Q: The target is a WLM domain-containing protein from a Candidatus Bathyarchaeota archaeon, possibly just one domain: MKMNKTKLSNKIRVVSNPKKLKKCPEKRLQFYTCYASAVSETLKKPLFQKFLRWIIKREKIEKKAVKDIQVRMFPFQKENGKSLAGRCNNEGVILIFPKRRSLLKKKLQKHKKEKVLFYLKSRAMAALIHELLHVKYEDNESKVRQLTENYFGIFIRHQNADVKSRHNVQKMLFGF

The starting design is a 69-residue minibinder: DEETEKLDTIFELSAQLIEAIQSGASKKLIKKLKKRLKKELKEYVKDNPEDKEFFSGQLAFLEKGSDSE

Here is the predicted structure of the unmutated complex.
């Protein structure tokens, strides 16, 4: 059997709540469908997957503790009103949530569409790194946040030479 | 495989460079890490041209030299 070919990308799938799917107005449904598709594509990109494999090896993360990676179609709002980016449940299922449409409208008032799109994709990548690190570091949120920022910084630094764009995205993700 | 090993080396050198900069390591060490990373990246993208655009940001940074961002 092909044990070396068990990839995290094979565990990534888009998931929706059937009740929310039927009750969602058409424009919101179209928005979140496109959002989830873009996130799924981003998370499955070969270089990002190779980067995740490097993190898993470097941190000695128990990969088989991750049973599934669900790109959720609808947002999850935390008690403090913020839009939750990711979660791992007690069954080893990683959930990646979209940003609420209303919060993204606020960002579009301040930023170009391309920057907001880059932010959405970056947010999903950082969330997946974050939840993978929780497999090893459990409830140590401070350590996980620090490592997530560092690892995502390594990844994003390889891309676009525009230092200002990278800095703005990191500030939006991590508050610096 | 060999390409996976080369990519792991690139990611590790990137991590070491960032850590050296953040910890205030000597200019000599930072310059050495930049030189190694630049060499590894150039060799990798030569053999893997489909990944060239992804690494364009890091290559541009490394081309700037030691004292500029």
């Amino acid at each position: 059997m092909k044990m070396n070919k068990t990839k995290l990308s094979n565990k990534i799938r888009v998931v929706s709540n059937p009740k929310k799917l039927k009750k969602c107005p058409e424009k919101r449904l179209q928005f979140y469908t496109c959002y989830a598709s873009a996130v799924s594509e981003t998370l499955k990109k070969p270089l990002f997957q190779k980067f995740l494999r490097w993190i898993i090896k470097r941190e000695k993360i128990e990969k088989k503790a991750v049973k599934d990676i669900q790109v959720r179609m609808f947002p999850f709002q935390k008690e403090n009103g913020k839009s939750l980016a990711g979660r791992c449940n007690n069954e080893g299922v990683i959930l990646i949530f979209p940003k609420r449409r209303s919060l993204l409208k606020k960002k579009l008032q301040k930023h170009k569409k391309e920057k907001v799109l880059f932010y959405l994709k970056s947010r999903a990548m950082a969330a997946l790194i974050h939840e993978l690190l929780h497999v090893k570091y459990e409830d140590n949120e401070s350590k996980v946040r620090q490592l997530t920022e560092n690892y995502f910084g390594i990844f994003i630094r390889h891309q676009n030479a525009d230092v200002k764009s990278r800095h703005n995205v990191q500030k939006m993700l991590f508050g610096f | 495989d060999e390409e996976t090993e080369k990519l792991d080396t690139i990611f590790e050198l990137s991590a070491q460079l960032i850590e050296a900069i953040q910890s205030g390591a000597s200019k000599k060490l930072i310059k050495k890490l930049k030189k190694r990373l630049k060499k590894e990246l150039k060799e990798y993208v030569k053999d893997n041209p489909e990944d060239k655009e992804f690494f364009s940001g890091q290559l541009a940074f490394l081309e700037k030299g030691s004292d500029s961002e």

Where do they meet?

A: Binder helices 1 and 3 cover a mostly helical target patch including Leu47, Phe51, Trp54, Ile154, Phe155 and His158, bordered by lysines, arginines and the Gln159–Ala161 loop. All structures and outcomes here are computed, with each effect inferred by comparing modelled interfaces. Substitutions always refer to the binder, and each mutant is compared with the reference, the best design so far.

Q: In helix 3, Phe54 lies against target Leu47, Phe155, His158 and Gln159, Phe55 meets Leu47 and His158, and Ala60 grazes Ala161. Do p.Phe54Tyr, p.Phe55Tyr and p.Ala60Gln improve affinity?

A: No, predicted affinity drops sharply. Tyr55 keeps its partners, but Tyr54 retains only target Leu47, and Gln60 makes no lasting contact. The added hydroxyls may suit this largely nonpolar patch poorly.

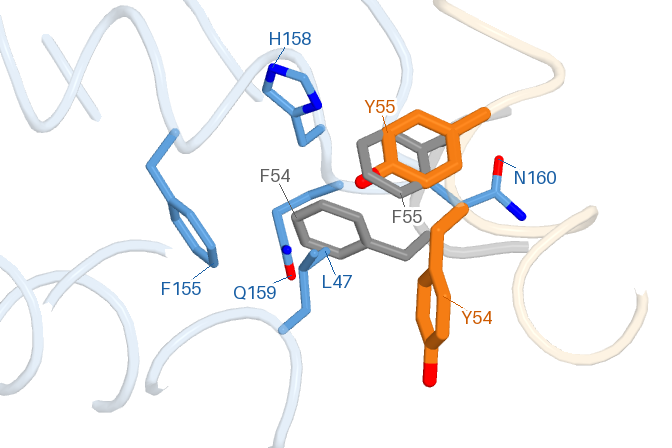
Substitutions p.Phe54Tyr and p.Phe55Tyr appear by target Leu47, Phe155 and His158, with old side chains gray, new ones orange and target residues blue. The close-ups each come from a single predicted structure, whose polar contacts are dashed; the text follows the consensus of the predictions, so the two can differ.

Q: Leu41 in helix 2 has no target partner, loop residue Asp51 touches target Leu47, and Gly57 in helix 3 hydrogen-bonds to the His158 backbone. How would binding shift with p.Leu41Ile, p.Asp51Asn and p.Gly57Ala?

A: It is predicted to strengthen, and this mutant becomes the reference. Ile41 grazes target His158, Asn51 keeps Leu47, Ala57 brushes Arg157 through Ala161, and binder Ser56 gains a hydrogen bond to Asn160. Alanine may steady the helix, though no substitution is tested alone.

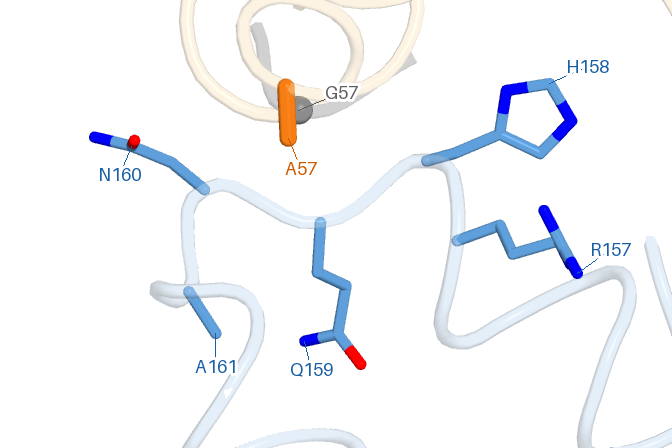
Substitution p.Gly57Ala appears beside target Arg157 through Ala161.

Q: Glu3 in helix 1 pairs with target Lys50, Glu53 in helix 3 grazes Asn160, and Phe54 occupies its patch. Do p.Glu3Asp, p.Glu53Tyr and p.Phe54Tyr disrupt association?

A: Yes, modelled association suffers. Asp3 loses the salt bridge, while Tyr53 hydrogen-bonds to target Asn160. Tyr54 stays packed, trading a backbone hydrogen bond with target Gln159 for a bond to Phe155's backbone. The lost charge pair may contribute.

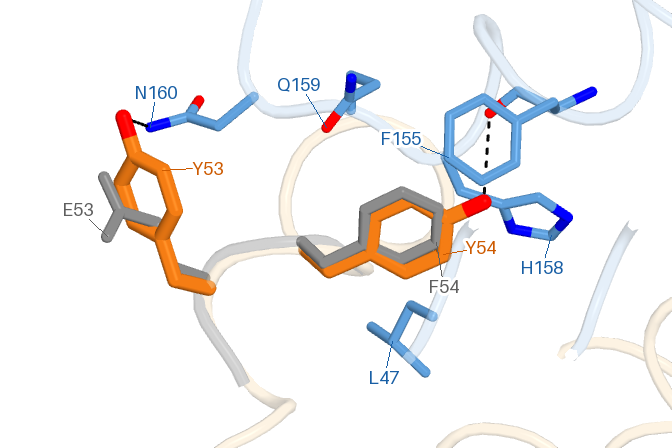
Substitutions p.Phe54Tyr and p.Glu53Tyr appear near target Phe155, Gln159 and Asn160.

Q: Glu53 skims target Asn160, Gln58 in helix 3 rests on His158, and loop residue Ser68 has no partner. Do p.Glu53Ser, p.Gln58Ser and p.Ser68Glu do anything to binding?

A: Not really, the prediction is about neutral, so the reference stays. Ser58 adds a hydrogen bond to target His158 while Ser56 loses its bond to Asn160, perhaps an even trade.

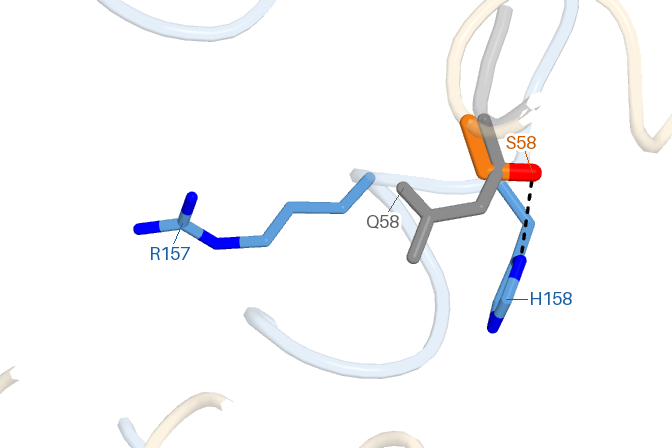
Substitution p.Gln58Ser appears beside target Arg157 and His158.

Q: In helix 1, Thr4 touches target Arg53, and Asp8 pairs with Arg53 and Lys57 while touching Trp54. Binder Phe55 meets target His158. Do p.Thr4Ile, p.Asp8Pro and p.Phe55Glu improve affinity?

A: No, computed affinity falls steeply. Pro8 and Glu55 lose target contact, and the binder shifts position. Proline removes a useful charge and probably distorts the helix.

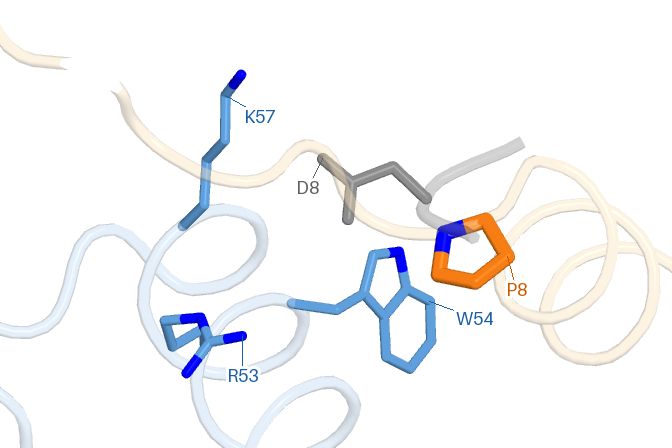
Substitution p.Asp8Pro appears by target Arg53, Trp54 and Lys57.

Q: Thr4 touches target Arg53, Ser14 in helix 1 hydrogen-bonds to His158, and Asn51 meets Leu47. How would binding shift with p.Thr4Asp, p.Ser14Ala and p.Asn51Glu?

A: It is expected to weaken greatly, despite new salt bridges from Asp4 to target Arg53 and Glu51 to Lys50. Ala14 cannot bond to target His158, Asp8 loses Arg53, and Phe54 loses its Gln159 backbone bond. The added charge pairs apparently cannot compensate.

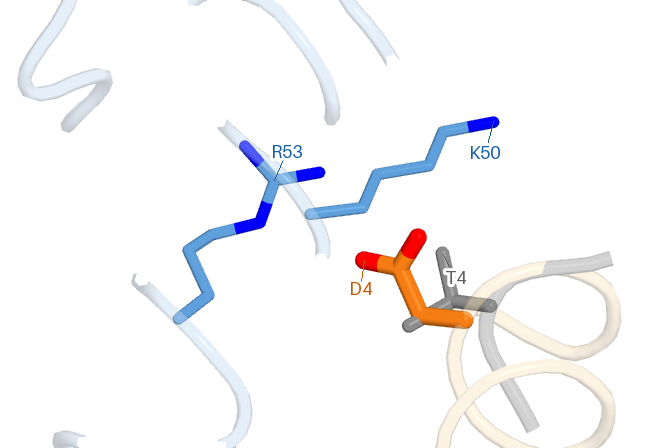
Substitution p.Thr4Asp appears near target Lys50 and Arg53.

Q: In helix 1, Ile10 grazes target His158, and Glu12 touches Trp54 and pairs with Arg58. Terminal Glu69 pairs with target Arg157 and Arg166. Do p.Ile10Leu, p.Glu12Lys and p.Glu69Asp disrupt association?

A: Yes, severely in the model. Those salt bridges vanish, and Leu10 loses contact. Lys12 brings positive charge to an already positive border, a likely cost.

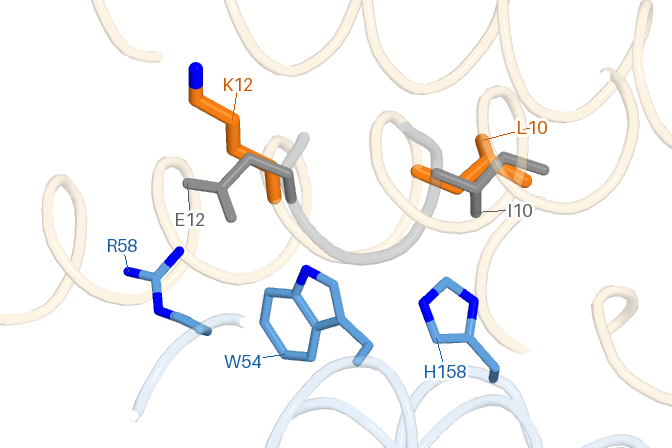
Substitutions p.Glu12Lys and p.Ile10Leu appear by target Trp54, Arg58 and His158.

Q: Ala15 in helix 1 meets target Trp54 and Ile154, Glu53 grazes Asn160, and Phe54 spans its patch. Do p.Ala15Val, p.Glu53Gln and p.Phe54Met do anything to binding?

A: Yes, they greatly weaken predicted binding. Val15 keeps its partners, but Gln53 loses contact and Met54 holds only target Leu47. Flexible methionine may cover this surface less well than a ring.

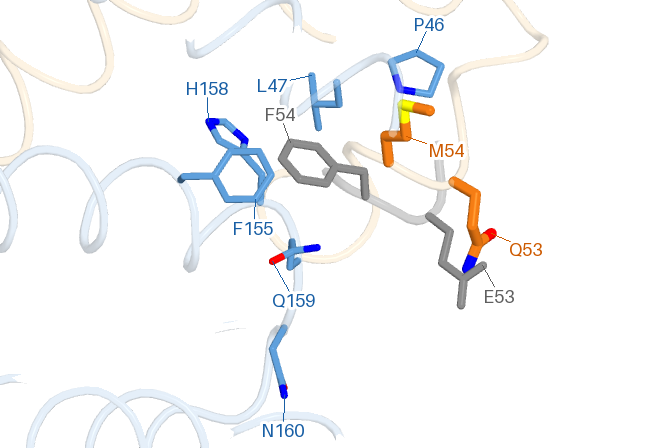
Substitutions p.Phe54Met and p.Glu53Gln appear near target Leu47, Phe155 and Asn160.

Q: Ile18 in helix 1 rests on target Ile154 and Arg157, while loop residue Asn48 and Phe61 in helix 3 have no partners. Do p.Ile18Leu, p.Asn48Tyr and p.Phe61Glu improve affinity?

A: Yes, predicted affinity improves, and this mutant becomes the reference. Leu18 lies against target Asn150 and Ile154, and Glu61 pairs with Arg157 and Arg166. Tyr48 stays clear of the target. Binder Glu19 and Gln22 also engage target Arg58 and Asn150, respectively. Better charge matching and helix 1 packing could both contribute.

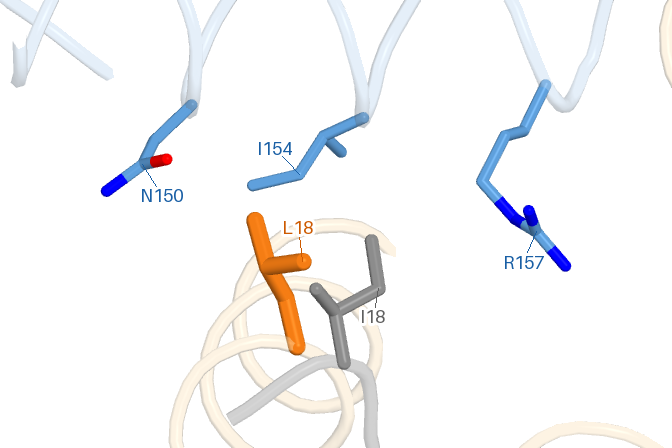
Substitution p.Ile18Leu appears by target Asn150, Ile154 and Arg157.

Q: Glu12 and Glu19 in helix 1 pair with target Arg58, and Tyr44 in helix 2 grazes Leu47. How would binding shift with p.Glu12Trp, p.Glu19Lys and p.Tyr44Phe?

A: It is predicted to weaken sharply. Trp12 only brushes target Trp54 and Arg58, while Lys19 and Phe44 lose contact. Stripping that arginine of its acidic partners probably matters.

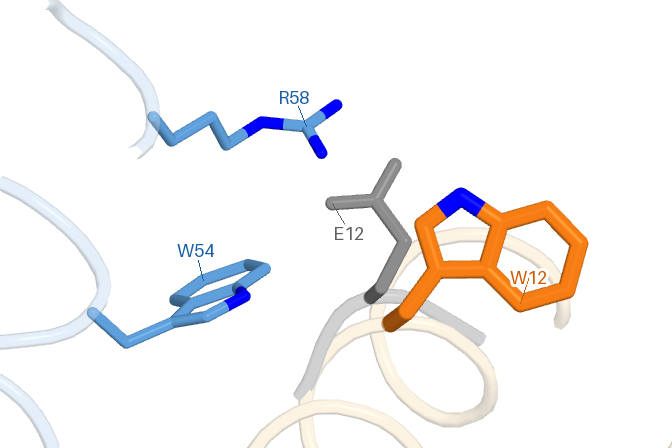
Substitution p.Glu12Trp appears beside target Trp54 and Arg58.

Q: Glu3 pairs with target Lys50, Phe11 in helix 1 nestles against Phe51, Trp54 and His158, and Gln58 touches Arg157 and His158. Do p.Glu3Asp, p.Phe11Tyr and p.Gln58Ser disrupt association?

A: Yes, modelled association weakens. Asp3 keeps its salt bridge, Tyr11 adds a hydrogen bond to target Leu47's backbone, and Ser58 bonds to His158 but leaves Arg157. Binder Ser14 slips off target Ile154. Burying tyrosine's hydroxyl may cost more than its bond repays.

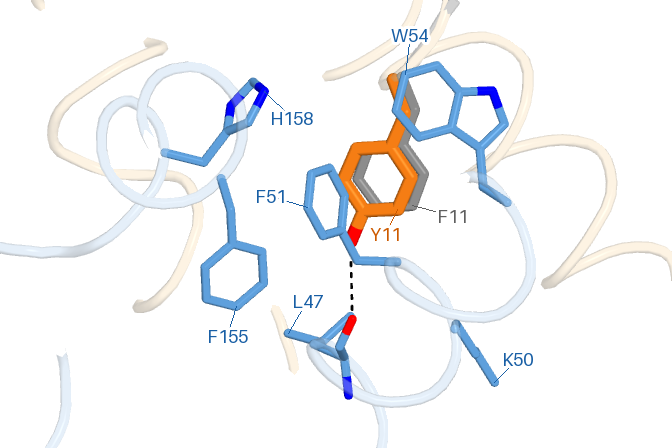
Substitution p.Phe11Tyr appears among target Leu47, Phe51, Trp54 and His158.

Q: Asp8 contacts target Trp54 and Lys57, Ser56 in helix 3 bonds to Asn160, and Glu61 pairs with Arg157 and Arg166. Do p.Asp8Glu, p.Ser56Asp and p.Glu61Lys do anything to binding?

A: Yes, they weaken computed binding. Glu8 preserves its contacts, but Asp56 loses the hydrogen bond, and Lys61 replaces salt bridges with likely repulsion from target Arg166.

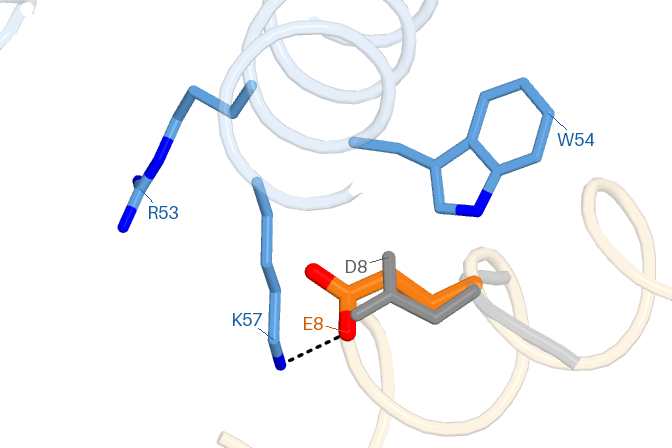
Substitution p.Asp8Glu appears by target Arg53, Trp54 and Lys57.

Q: Leu7 in helix 1 touches target Leu47 and Lys50, Ser14 meets Ile154 and bonds to His158, and Ala57 rests on Asn160. Do p.Leu7Ile, p.Ser14Ile and p.Ala57Glu improve affinity?

A: No, predicted affinity drops steeply. Ile7 loses target Leu47, Ile14 packs without the hydrogen bond, and Glu57 merely skims the loop and nearby arginines. Binder Glu19 and Gln22 lose their bonds too, suggesting that added bulk unsettles the fit.

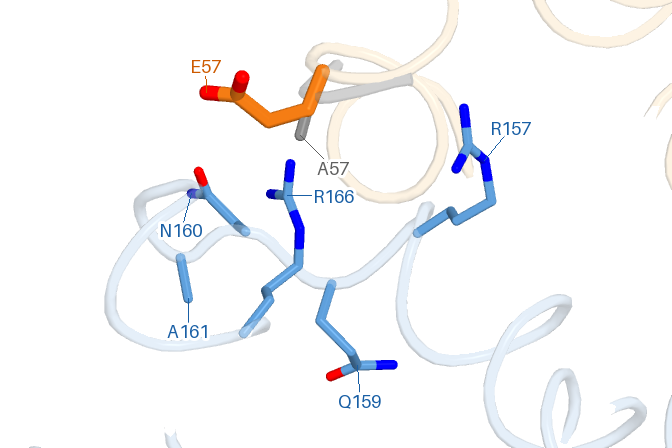
Substitution p.Ala57Glu appears near target Arg157, Asn160 and Arg166.

Q: Glu3 pairs with target Lys50, Ile10 grazes His158, and Phe11 meets Phe51, Trp54 and His158. How would binding shift with p.Glu3Asp, p.Ile10Val and p.Phe11Tyr?

A: It is expected to weaken greatly. Their contacts persist, and Tyr11 again bonds to target Leu47's backbone, but Leu7 leaves Leu47 and Ser14 leaves Ile154. These small changes hardly explain so large a drop.

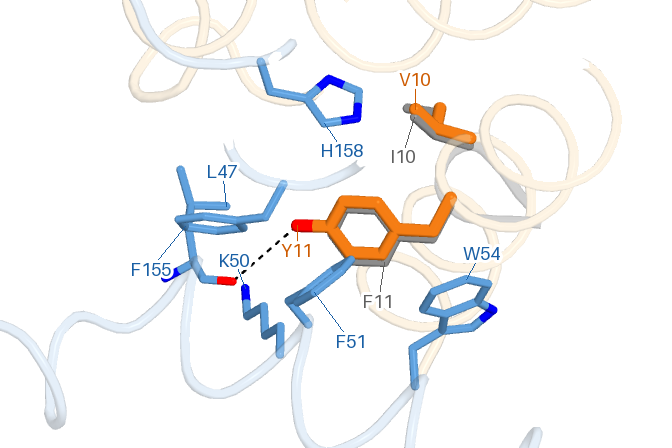
Substitutions p.Phe11Tyr and p.Ile10Val appear among target Leu47, Phe51, Trp54 and His158.

Q: Leu7 touches target Leu47 and Lys50, Phe54 covers its patch, and Phe55 meets His158. Do p.Leu7Tyr, p.Phe54Ser and p.Phe55Leu disrupt association?

A: Yes, strongly in the prediction. Tyr7 gains a hydrogen bond to target His158, but Ser54 and Leu55 make only glancing contacts. Removing both rings probably leaves the patch poorly covered.

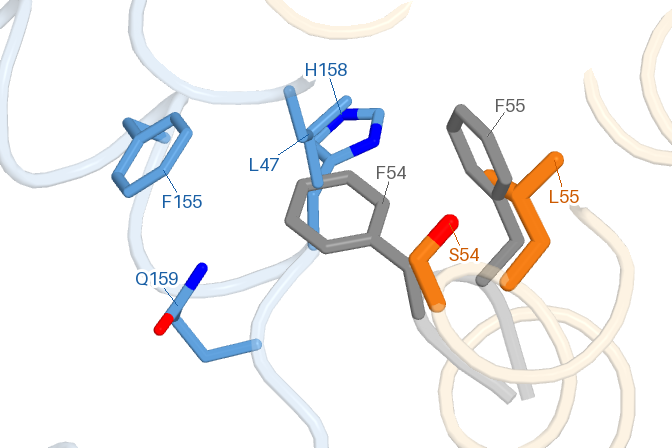
Substitutions p.Phe54Ser and p.Phe55Leu appear by target Leu47, Phe155 and His158.

Q: Glu12 pairs with target Arg58, Phe54 spans Leu47, Phe155, His158 and Gln159, and Ala57 touches Asn160. Do p.Glu12Lys, p.Phe54Met and p.Ala57Arg do anything to binding?

A: Yes, they greatly weaken modelled binding. Arg57 bonds to target Asn160, but Lys12 loses the salt bridge, Met54 keeps only Leu47, and the binder moves. Charge mismatch and thinner packing may both hurt.

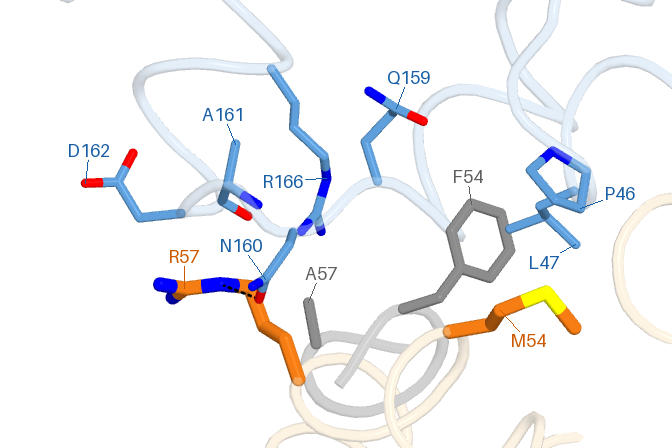
Substitutions p.Ala57Arg and p.Phe54Met appear near target Leu47, Asn160 and Ala161.

Q: Ile10 grazes target His158, which Phe11 and Phe54 both pack against. Do p.Ile10Val, p.Phe11His and p.Phe54Leu improve affinity?

A: No, predicted affinity is roughly steady, and the reference stays. His11 keeps target Phe51 and Trp54, while Leu54 trades its packing for a backbone hydrogen bond with Asn160. Ser14 loses its bond to target His158, and Glu61 gains contact with Val163. The contacts do not explain this tolerance, but neither phenylalanine appears indispensable.

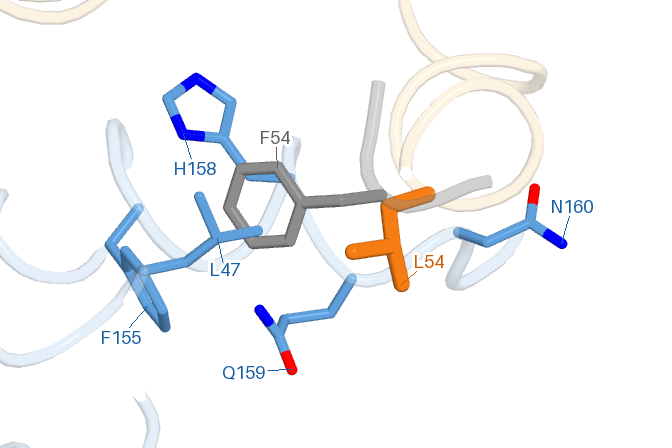
Substitution p.Phe54Leu appears by target Leu47, His158 and Asn160.

Q: Which design comes out best?

A: The one carrying p.Ile18Leu, p.Leu41Ile, p.Asn48Tyr, p.Asp51Asn, p.Gly57Ala and p.Phe61Glu, with a confidently modelled interface and better predicted binding than the start: DEETEKLDTIFELSAQLLEAIQSGASKKLIKKLKKRLKKEIKEYVKDYPENKEFFSAQLAELEKGSDSE

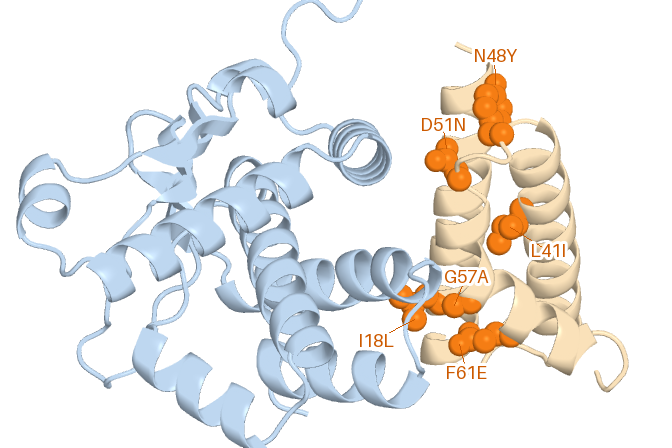
The final complex shows the target in pale blue, the binder in pale orange and side chains changed from the start as orange spheres.

Q: What does this target want from a binder?

A: The predictions favor a nonpolar center: binder Phe11, Phe54 and Phe55 around target Phe51, Trp54, Phe155 and His158, with Leu7 on Leu47 and Leu18 on Ile154. They favor small residues at binder positions 14, 56 and 57, with the serines bonding to target His158 and Asn160. Around the edge they favor acids: binder position 3 for target Lys50, 8 for Lys57, 12 and 19 for Arg58, and 61 for Arg157 and Arg166.

They disfavor lysine at those acidic positions, proline at 8, bulk at 14 or 57, tyrosine at 11, and tyrosine, methionine or serine at 54, although His11 with Leu54 is tolerated. Because substitutions always come in groups, each individual preference remains an inference.